# Recognition of acetolactate synthase by an 85-residue minibinder

The target is a protein listed as acetolactate synthase from *Tranquillimonas rosea*, possibly a single domain of it.

Target sequence: MRHAIPNRTAAILVAGLVCAGTPAAAQQDIHLPSGRDVSLIEMRTDSPGADRIYRFRFLAPGLEGPSDFDTAEDDMAYLCEHYAIPHLPEDGPAADRIVVSLSDREIPFGQSVPEAVQFFEAYRPEGGTCIWEGL

Starting binder: MKNERVLKKLLDKGVAQSAAVIKGSNGYYALANFISYEDGKPVNLPLMFEGKTEEEAIEKLLEEAKKSKDIMEAIEKAEKEVEEE

This is the structural model for those sequences.
């Protein structure tokens, strides 16, 4: 058995093994004020035109459907202000927009999975905050 | 704006849970979190489109949403209501 991981201690890195306790999940979780736990799937920067859009895609197991929207909306606003803003690249282009998404399962970017529960919102970053200008 | 008024009616009727039209550097983005019914069960349908104008962005959004039959019917009804105002 060969690991790249130092085993004696509590060094934690275990790939592909059933660790009781699930230490990897605890290290990746973001605990929201709503009580929901989410984790970052990826950040992408898309510039399909002149706009610089930073997309932060989060996994949120336990989303069940449209009835979760009110809580998900609050969660996405929180993630925009408290996660996305601080994680924008220092050396990268300024963001014209931040898009935050929550999904109950990992979906490859650009694919449609009708069974998935997914929400997203777009925000304009301003002064360390995220401005939602919904109708 | 005709398309914005249609979108607002969809919000009022609960066909969309949220919607926004956002001005970017080179155009507009329209987004909505729609609810579609599949075999009587509600599912979410998040959509976002860009356009050179607000009206164009919303038009693309509504055209994609119309691929869902129940949303199409709601949009057509909302369009008639806006035309009669």
């Amino acid at each position: 058995m060969r690991h790249a991981i130092p085993n004696r201690t509590a060094a934690i890195l275990v790939a592909g093994l059933v660790c009781a306790g699930t230490p990897a999940a605890a290290q990746q979780d973001i605990h929201l004020p709503s009580g929901r736990d989410v984790s970052l799937i990826e950040m992408r920067t898309d510039s399909p035109g002149a706009d610089r859009i930073y997309r932060f895609r989060f996994l949120a197991p336990g989303l069940e459907g449209p009835s979760d929207f009110d809580t998900a909306e609050d969660d996405m606003a929180y993630l925009c202000e408290h996660y996305a803003i601080p994680h924008l690249p220092e050396d990268g282009p300024a963001a014209d927009r931040i898009v935050v998404s929550l999904s109950d399962r990992e979906i490859p970017f650009g694919q449609s999975v009708p069974e998935a529960v997914q929400f997203f919102e777009a925000y304009r970053p301003e002064g360390g905050t995220c401005i939602w200008e919904g109708l | 704006m005709k398309n914005e008024r249609v979108l607002k009616k969809l919000l009022d009727k609960g066909v969309a849970q949220s919607a926004a039209v956002i001005k970017g550097s080179n155009g507009y983005y329209a987004l909505a979190n729609f609810i579609s019914y599949e075999d009587g069960k509600p599912v979410n349908l998040p959509l976002m489109f860009e356009g050179k104008t607000e009206e164009e962005a919303i038009e693309k959004l509504l055209e994609e949403a119309k691929k869902s039959k129940d949303i199409m019917e709601a949009i057509e009804k909302a369009e008639k209501e806006v035309e009669e105002e």

Every structure and binding effect described here is predicted by computation, and none is measured.

The binder presents three strands and its first helix to the target. From the helix, L7, K8 and L11 gather around the target's last residue, L135, whose backbone hydrogen-bonds to that of binder A19. Binder N33, N44, P46 and M48 lie along the target strand running from Q118 to F120. At one side, binder Q17, S18 and I35 meet the target's helical P66 and F69. At the other, binder I22, K23, S25 and Y29 reach target D51, I53 and R97.

Each trial is compared with the template, the best design so far. Mutations always refer to the binder.

## 1. K8Q/A19M/N44Y

K8 rests against target L135, and A19 pairs with its backbone. N44 lies on target V117, Q118 and F119, hydrogen-bonding to the Q118 backbone. Binding is evaluated for the triple mutant and is predicted to suffer greatly. No reliable pose emerges, so the mutations cannot be judged separately. The starting design remains the template.

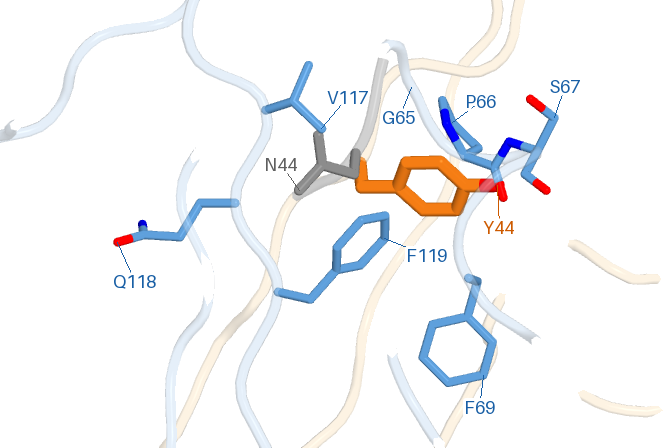
N44Y overlaid on the template pose near target V117, Q118 and F119, with the old side chain gray, the new one orange and target residues blue. Throughout, dashed lines are the polar contacts of just the one model drawn; the discussion ignores those that don't recur across predictions.

## 2. L7W/S18Y/L31N

L7 touches target L135, S18 meets target F69 and hydrogen-bonds to E121, and L31 contacts target A122. L7W/S18Y/L31N sharply weakens predicted binding, and the binder cannot be placed with confidence. Added aromatic bulk or the loss of a nonpolar leucine could be responsible.

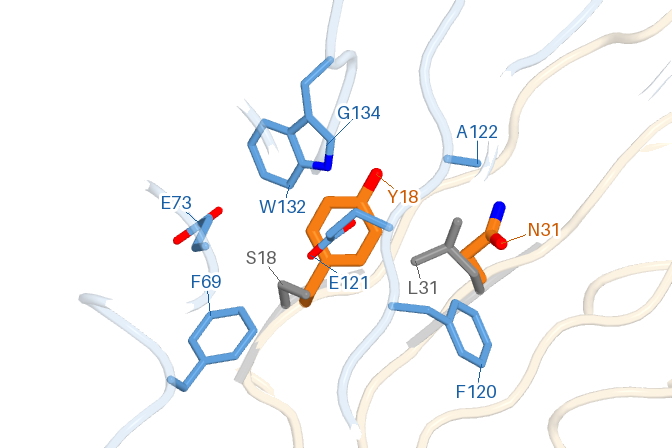
S18Y and L31N overlaid on the template pose near target F69, E121 and A122.

## 3. A19R/I35G/L47V

A19 pairs with the target L135 backbone, I35 covers target P66, and L47 grazes target F120. Following these mutations, the modelled complex shows greatly impaired binding and no dependable pose. Arginine may crowd the target's terminus, while glycine removes a packing surface and could loosen the binder's strand.

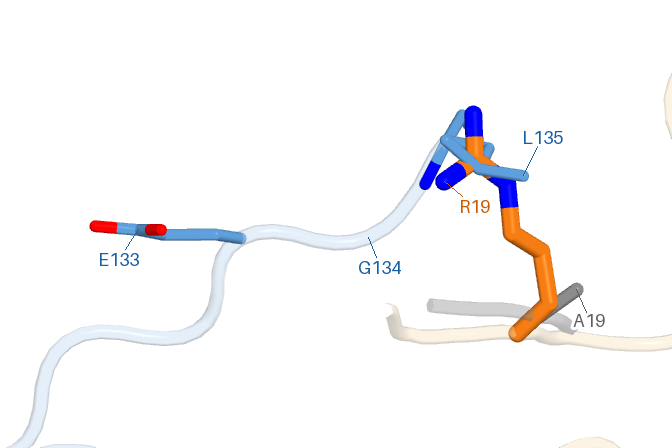
A19R overlaid on the template pose beside target E133, G134 and L135.

## 4. A19M

Here the alanine paired with target L135 changes alone. Binding is evaluated for A19M, which is predicted to hurt it. Methionine keeps the backbone bond and adds packing against L135, but binder L7 and K8 lose that residue, and binder I22 loses target A122. The longer side chain seems to displace existing contacts.

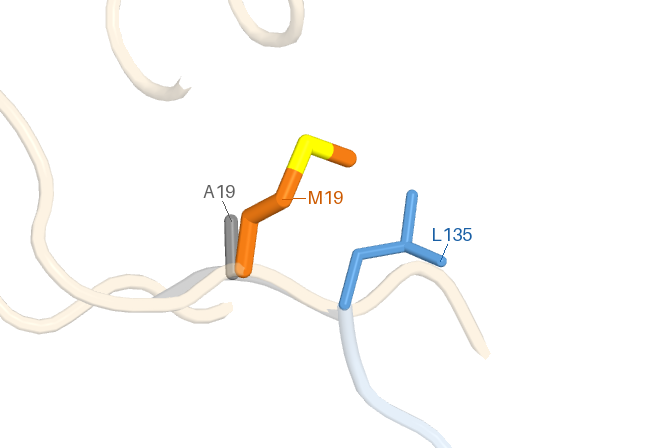
A19M beside target L135.

## 5. E4N/S25G/Y29T

E4 only brushes target L135. S25 hydrogen-bonds to target D51, as does Y29, which also leans on target I53 and R97. E4N/S25G/Y29T has essentially no effect on predicted binding, and the template is unchanged.

G25 keeps a backbone bond to D51, T29 packs against and hydrogen-bonds to R97, and binder L31 gains target E121. The side-chain bonds to D51 appear replaceable.

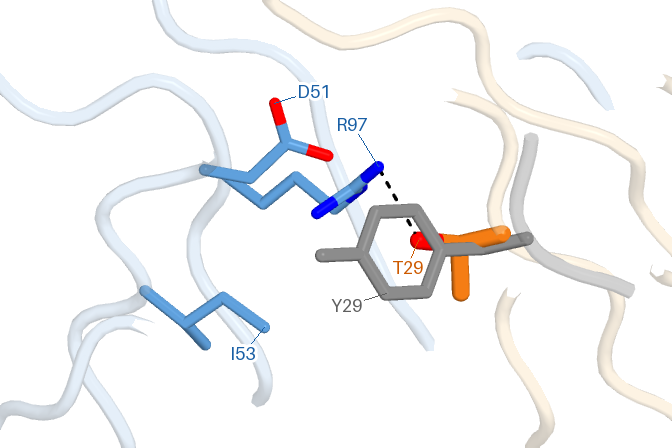
Y29T among target D51, I53 and R97.

## 6. Q17K

Q17 sits against target P66 and F69 and hydrogen-bonds to the P66 backbone. Following Q17K, the complex shows impaired binding in the prediction. Lysine retains only F69, and binder S25 loses a hydrogen bond to target D51. Glutamine's neutral amide probably fits the exposed backbone at P66 better than a longer, charged side chain.

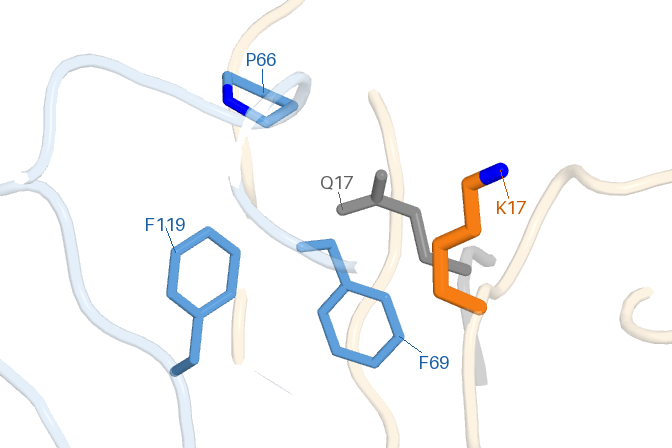
Q17K near target P66, F69 and F119.

## 7. Q17D/I22Y/L31R

Q17 engages target P66 and F69, I22 lies against target R97 and A122, and L31 also touches A122. Binding is evaluated for this set, with a large predicted loss and no credible pose. Aspartate cannot ordinarily donate a hydrogen bond as glutamine does, and tyrosine and arginine may overfill the space near A122. The individual effects are unresolved.

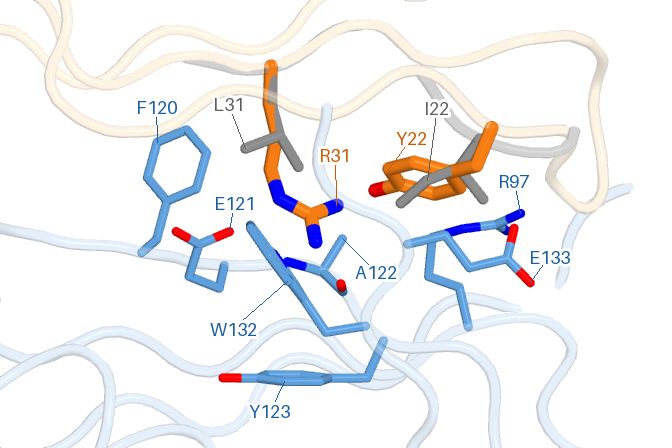
L31R and I22Y overlaid on the template pose near target R97, E121 and A122.

## 8. A19T

The alanine that pairs with target L135 now becomes a β-branched residue. A19T weakens predicted binding. Threonine preserves the backbone bond and packs against L135, while binder K8 and L11 lose their hold on it. As with methionine, a larger residue here apparently competes with the helix for the same leucine.

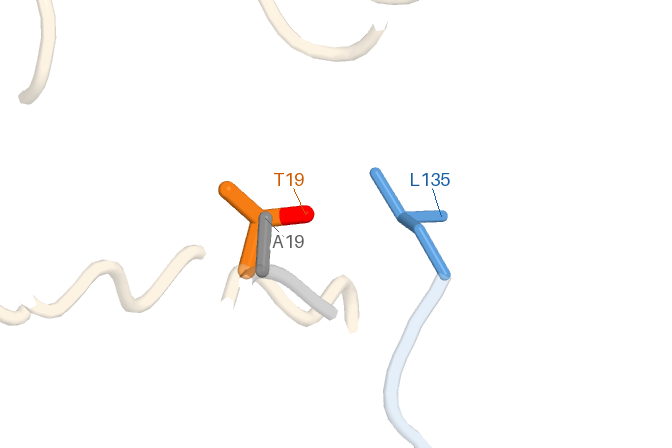
A19T beside target L135.

## 9. N33W

N33 touches target F69 and hydrogen-bonds to target E121 and the F120 backbone. Following N33W, the complex shows severely impaired computed binding, with no well-defined pose. Although the neighborhood is aromatic, tryptophan is probably too large and cannot reproduce the hydrogen bonding of a compact amide.

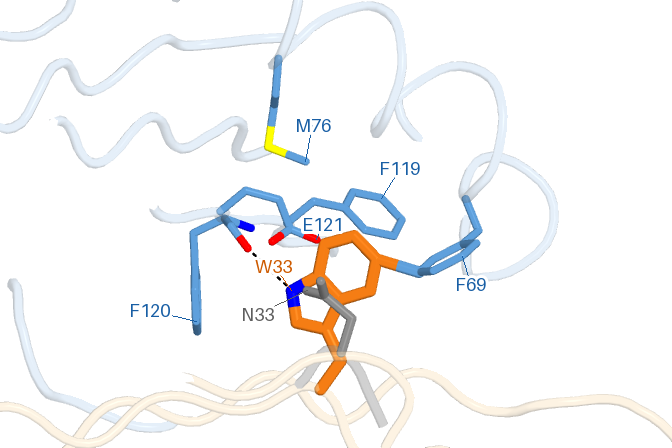
N33W among target F69, F119, F120 and E121.

## 10. S18W/A19F/S25Y

S18 contacts target F69 and E121, A19 pairs with target L135, and S25 bonds to target D51. Binding is evaluated for these aromatic replacements, which are predicted to hurt it badly. No trustworthy pose is found. Crowding is plausible, particularly given the earlier results at position 19, but no one mutation is isolated.

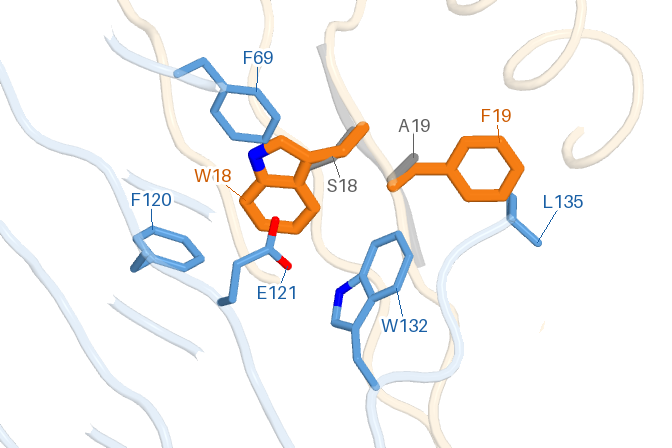
S18W and A19F overlaid on the template pose near target F69, E121 and L135.

## 11. A20S

A20 makes only glancing contact with target E133, G134 and L135. A20S improves predicted binding and becomes the template.

Serine hydrogen-bonds to target W132. Binder V21 gains target L135 and binder L31 gains target E121, although N44 loses its bond to the target Q118 backbone. A hydroxyl likely suits this spot because it reaches a polar partner while adding little volume.

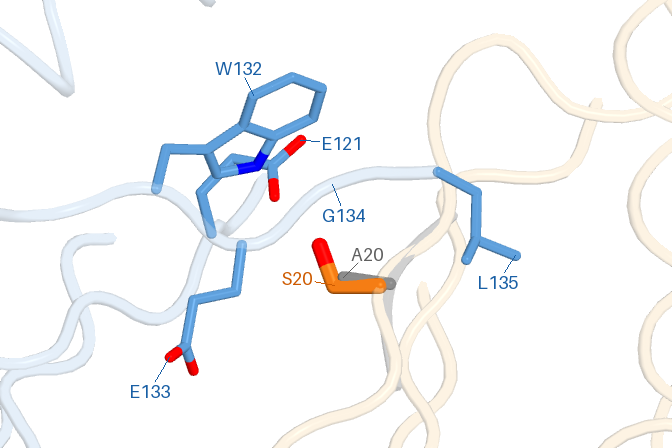
A20S beside target W132, E133, G134 and L135.

## 12. L31A

In the new template, L31 lies against target F120 and E121. Following L31A, the modelled complex shows impaired binding. Alanine scarcely reaches F120, and a new contact between binder A19 and target L135 does not compensate. Leucine's nonpolar bulk probably fills space that a methyl group leaves empty.

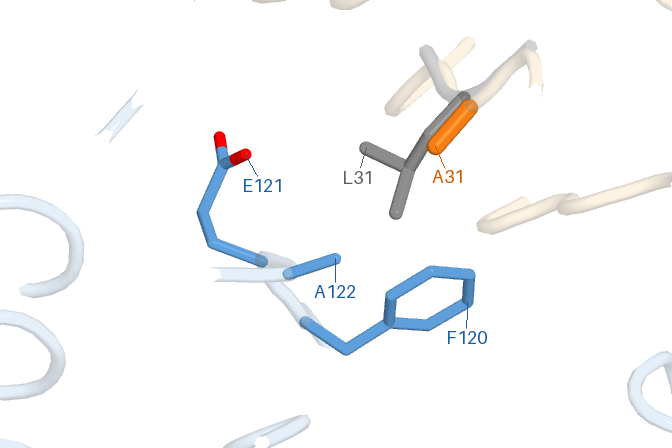
L31A near target F120, E121 and A122.

## 13. K23P/E38K/M48E

The K23 backbone hydrogen-bonds to target R97, E38 has no lasting target contact, and M48 rests on target F120. Binding is evaluated for the combination, which is predicted to help greatly. It becomes the template, with A20S retained.

P23 packs against R97, E48 forms a salt bridge with target R55, and K38 stays clear of the target. Binder S20 now bonds to the target E133 backbone, I22 gains target E133, and N33 gains target F119. Binder S25 gives up its bonds to target D51, and V21 its packing on target L135. Charge pairing and proline's rigidity are both plausible contributors, but the gain belongs to the set.

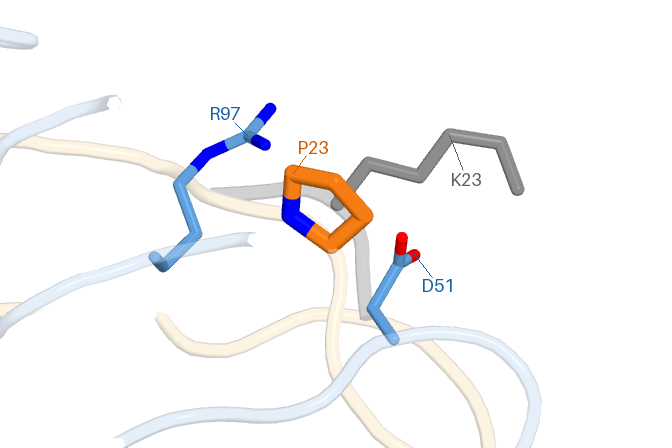
K23P near target D51 and R97, with the old binder overlaid on the new pose.

## 14. Y29W

Y29 now packs only against target I53. Y29W has no appreciable effect on predicted binding and is not carried forward. Tryptophan keeps that contact, while binder N33 gains packing on target F120 and binder P42 on target P66. Together with the earlier threonine variant, this suggests a tolerant position.

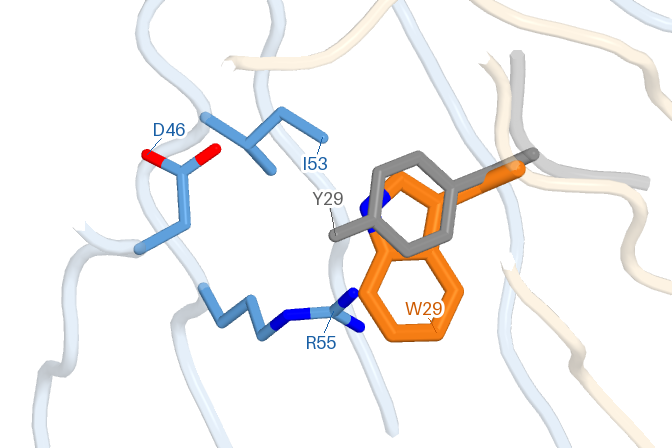
Y29W near target D46, I53 and R55.

## 15. I22V/G24A/P42E

I22 spans target R97, A122 and E133. G24 is marginally in touch with target D51 and I53, and P42 with target P66. Following these mutations, the complex shows a large drop in predicted binding.

V22 keeps only R97, A24 makes no persistent contact, and binder S20 loses its bond to the E133 backbone. E42 packs on P66, and binder S25 and L31 regain target D51 and A122, respectively. Shortening I22 may undermine the grip on E133, though the other mutations could contribute.

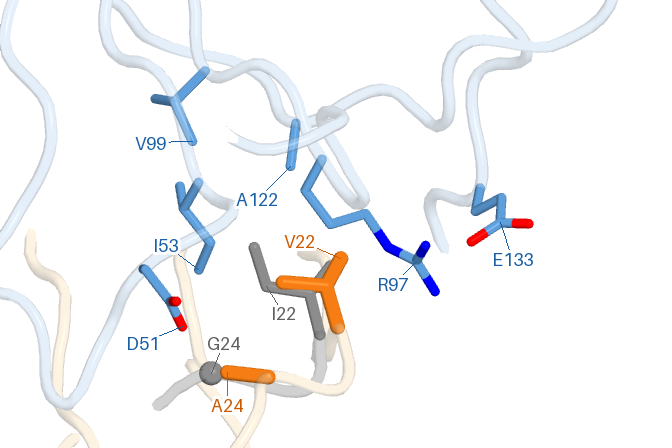
I22V and G24A near target D51, I53, R97, A122 and E133.

## 16. V21A

V21 just brushes target L135. Binding is evaluated for V21A, which is predicted to hurt it substantially. Alanine grazes target E133 and L135, and binder E48 gains packing on target F120, but binder S20 and I22 both lose E133. Valine favors strand conformations and probably holds these neighbors in position.

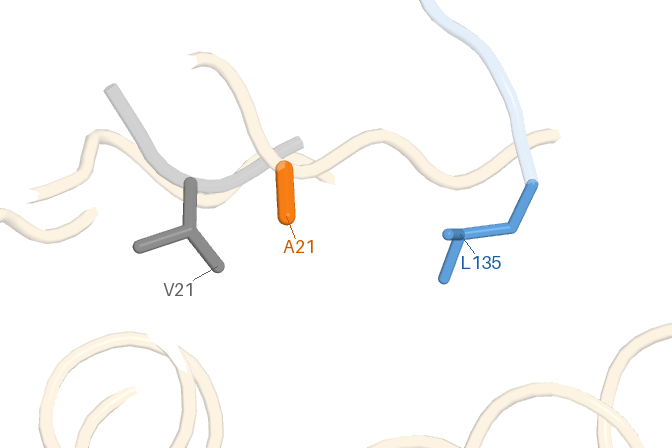
V21A near target L135.

## 17. Q17K/K38E/N44F

Q17 hydrogen-bonds to the target P66 backbone, and K38 has no regular partner on the target. N44 touches target P66, V117 and F119 and again bonds to the Q118 backbone. Q17K/K38E/N44F greatly weakens predicted binding.

K17 keeps only target F69. F44 packs on P66, F69 and F119 but lacks the hydrogen bond. Binder S20 and I22 lose target E133, and P23 loses target R97, despite some new packing elsewhere. Both amides may help align the binder, although only Q17K has been tested alone.

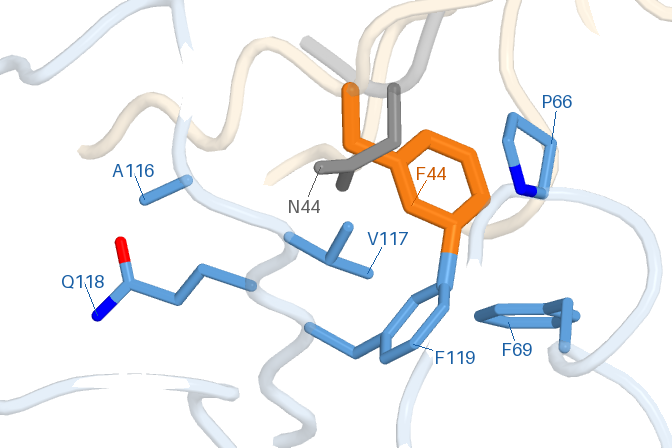
N44F among target P66, F69, V117, Q118 and F119.

## 18. A32F

A32 has only slight contact with target F120. Following A32F, the modelled complex shows greatly impaired binding. Phenylalanine makes no closer approach to F120. Binder S25 gains a bond to the target D51 backbone and N33 packs on F120, but E4 loses target L135 and S20 loses its E133 bond. The ring may disturb the binder's own packing, shifting the interface indirectly.

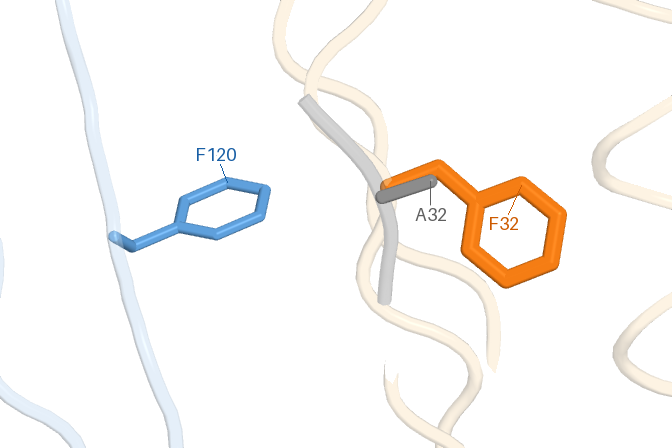
A32F near target F120.

## 19. L47D

L47 lies at the fringe of target F120. Binding is evaluated for L47D, and a large loss is predicted. Aspartate is equally peripheral, while binder Q17 loses packing on target P66 and N33 on target F119. These small changes hardly explain the outcome. A charge replacing leucine may destabilize the binder's sheet.

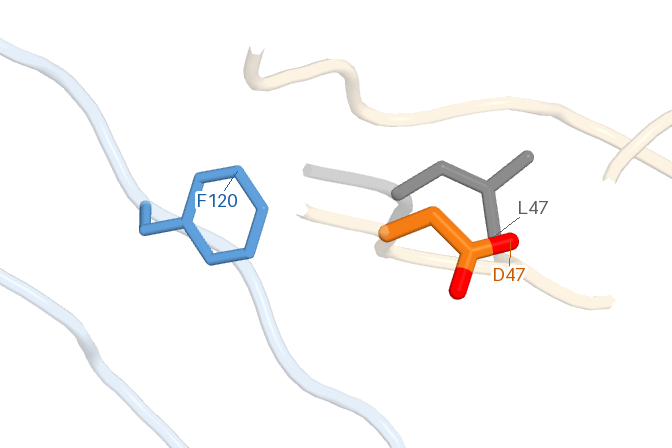
L47D near target F120.

## The final design

The best design is the template from trial 13, carrying A20S/K23P/E38K/M48E. Its interface is confidently modelled, and its predicted binding is far better than that of the start.

Final binder: MKNERVLKKLLDKGVAQSASVIPGSNGYYALANFISYKDGKPVNLPLEFEGKTEEEAIEKLLEEAKKSKDIMEAIEKAEKEVEEE

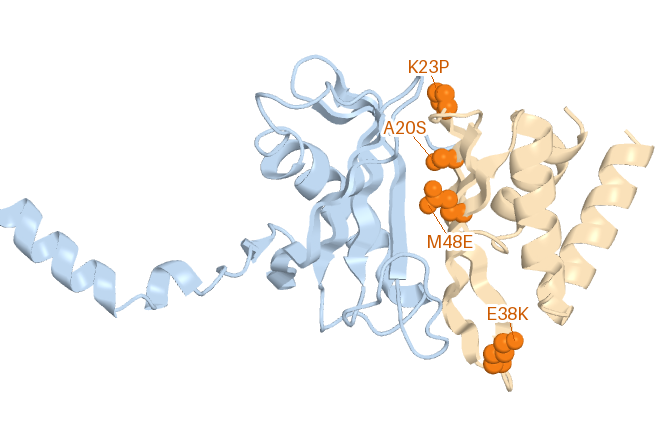
The final complex, with the target pale blue, the binder pale orange and the side chains that differ from the start as orange spheres.

## What the target wants from a binder

At the target's C-terminus, the predictions favor alanine at binder position 19, pairing with the L135 backbone while leaving room for binder E4, L7 and L11. A small hydroxyl is favored at 20, and isoleucine at 22 spans target R97, A122 and E133.

Around target P66, F69 and Q118 to F120, they favor amides at binder positions 17 and 33 that bond to the target backbone, with leucine at 31 against F120. Binder S18, bonding to target E121, and N44, bonding to the Q118 backbone, also carry the interface, though neither is tested alone. Proline at 23 against target R97 and glutamate at 48 opposite target R55 are favored as part of a set with K38. Position 29 is comparatively permissive.

The predictions disfavor extra bulk at 19, 32 and 33, lysine at 17, and trimming 21 or 31 to alanine. They also favor keeping V21, A32 and L47, which scarcely meet the target but probably support the strands that do.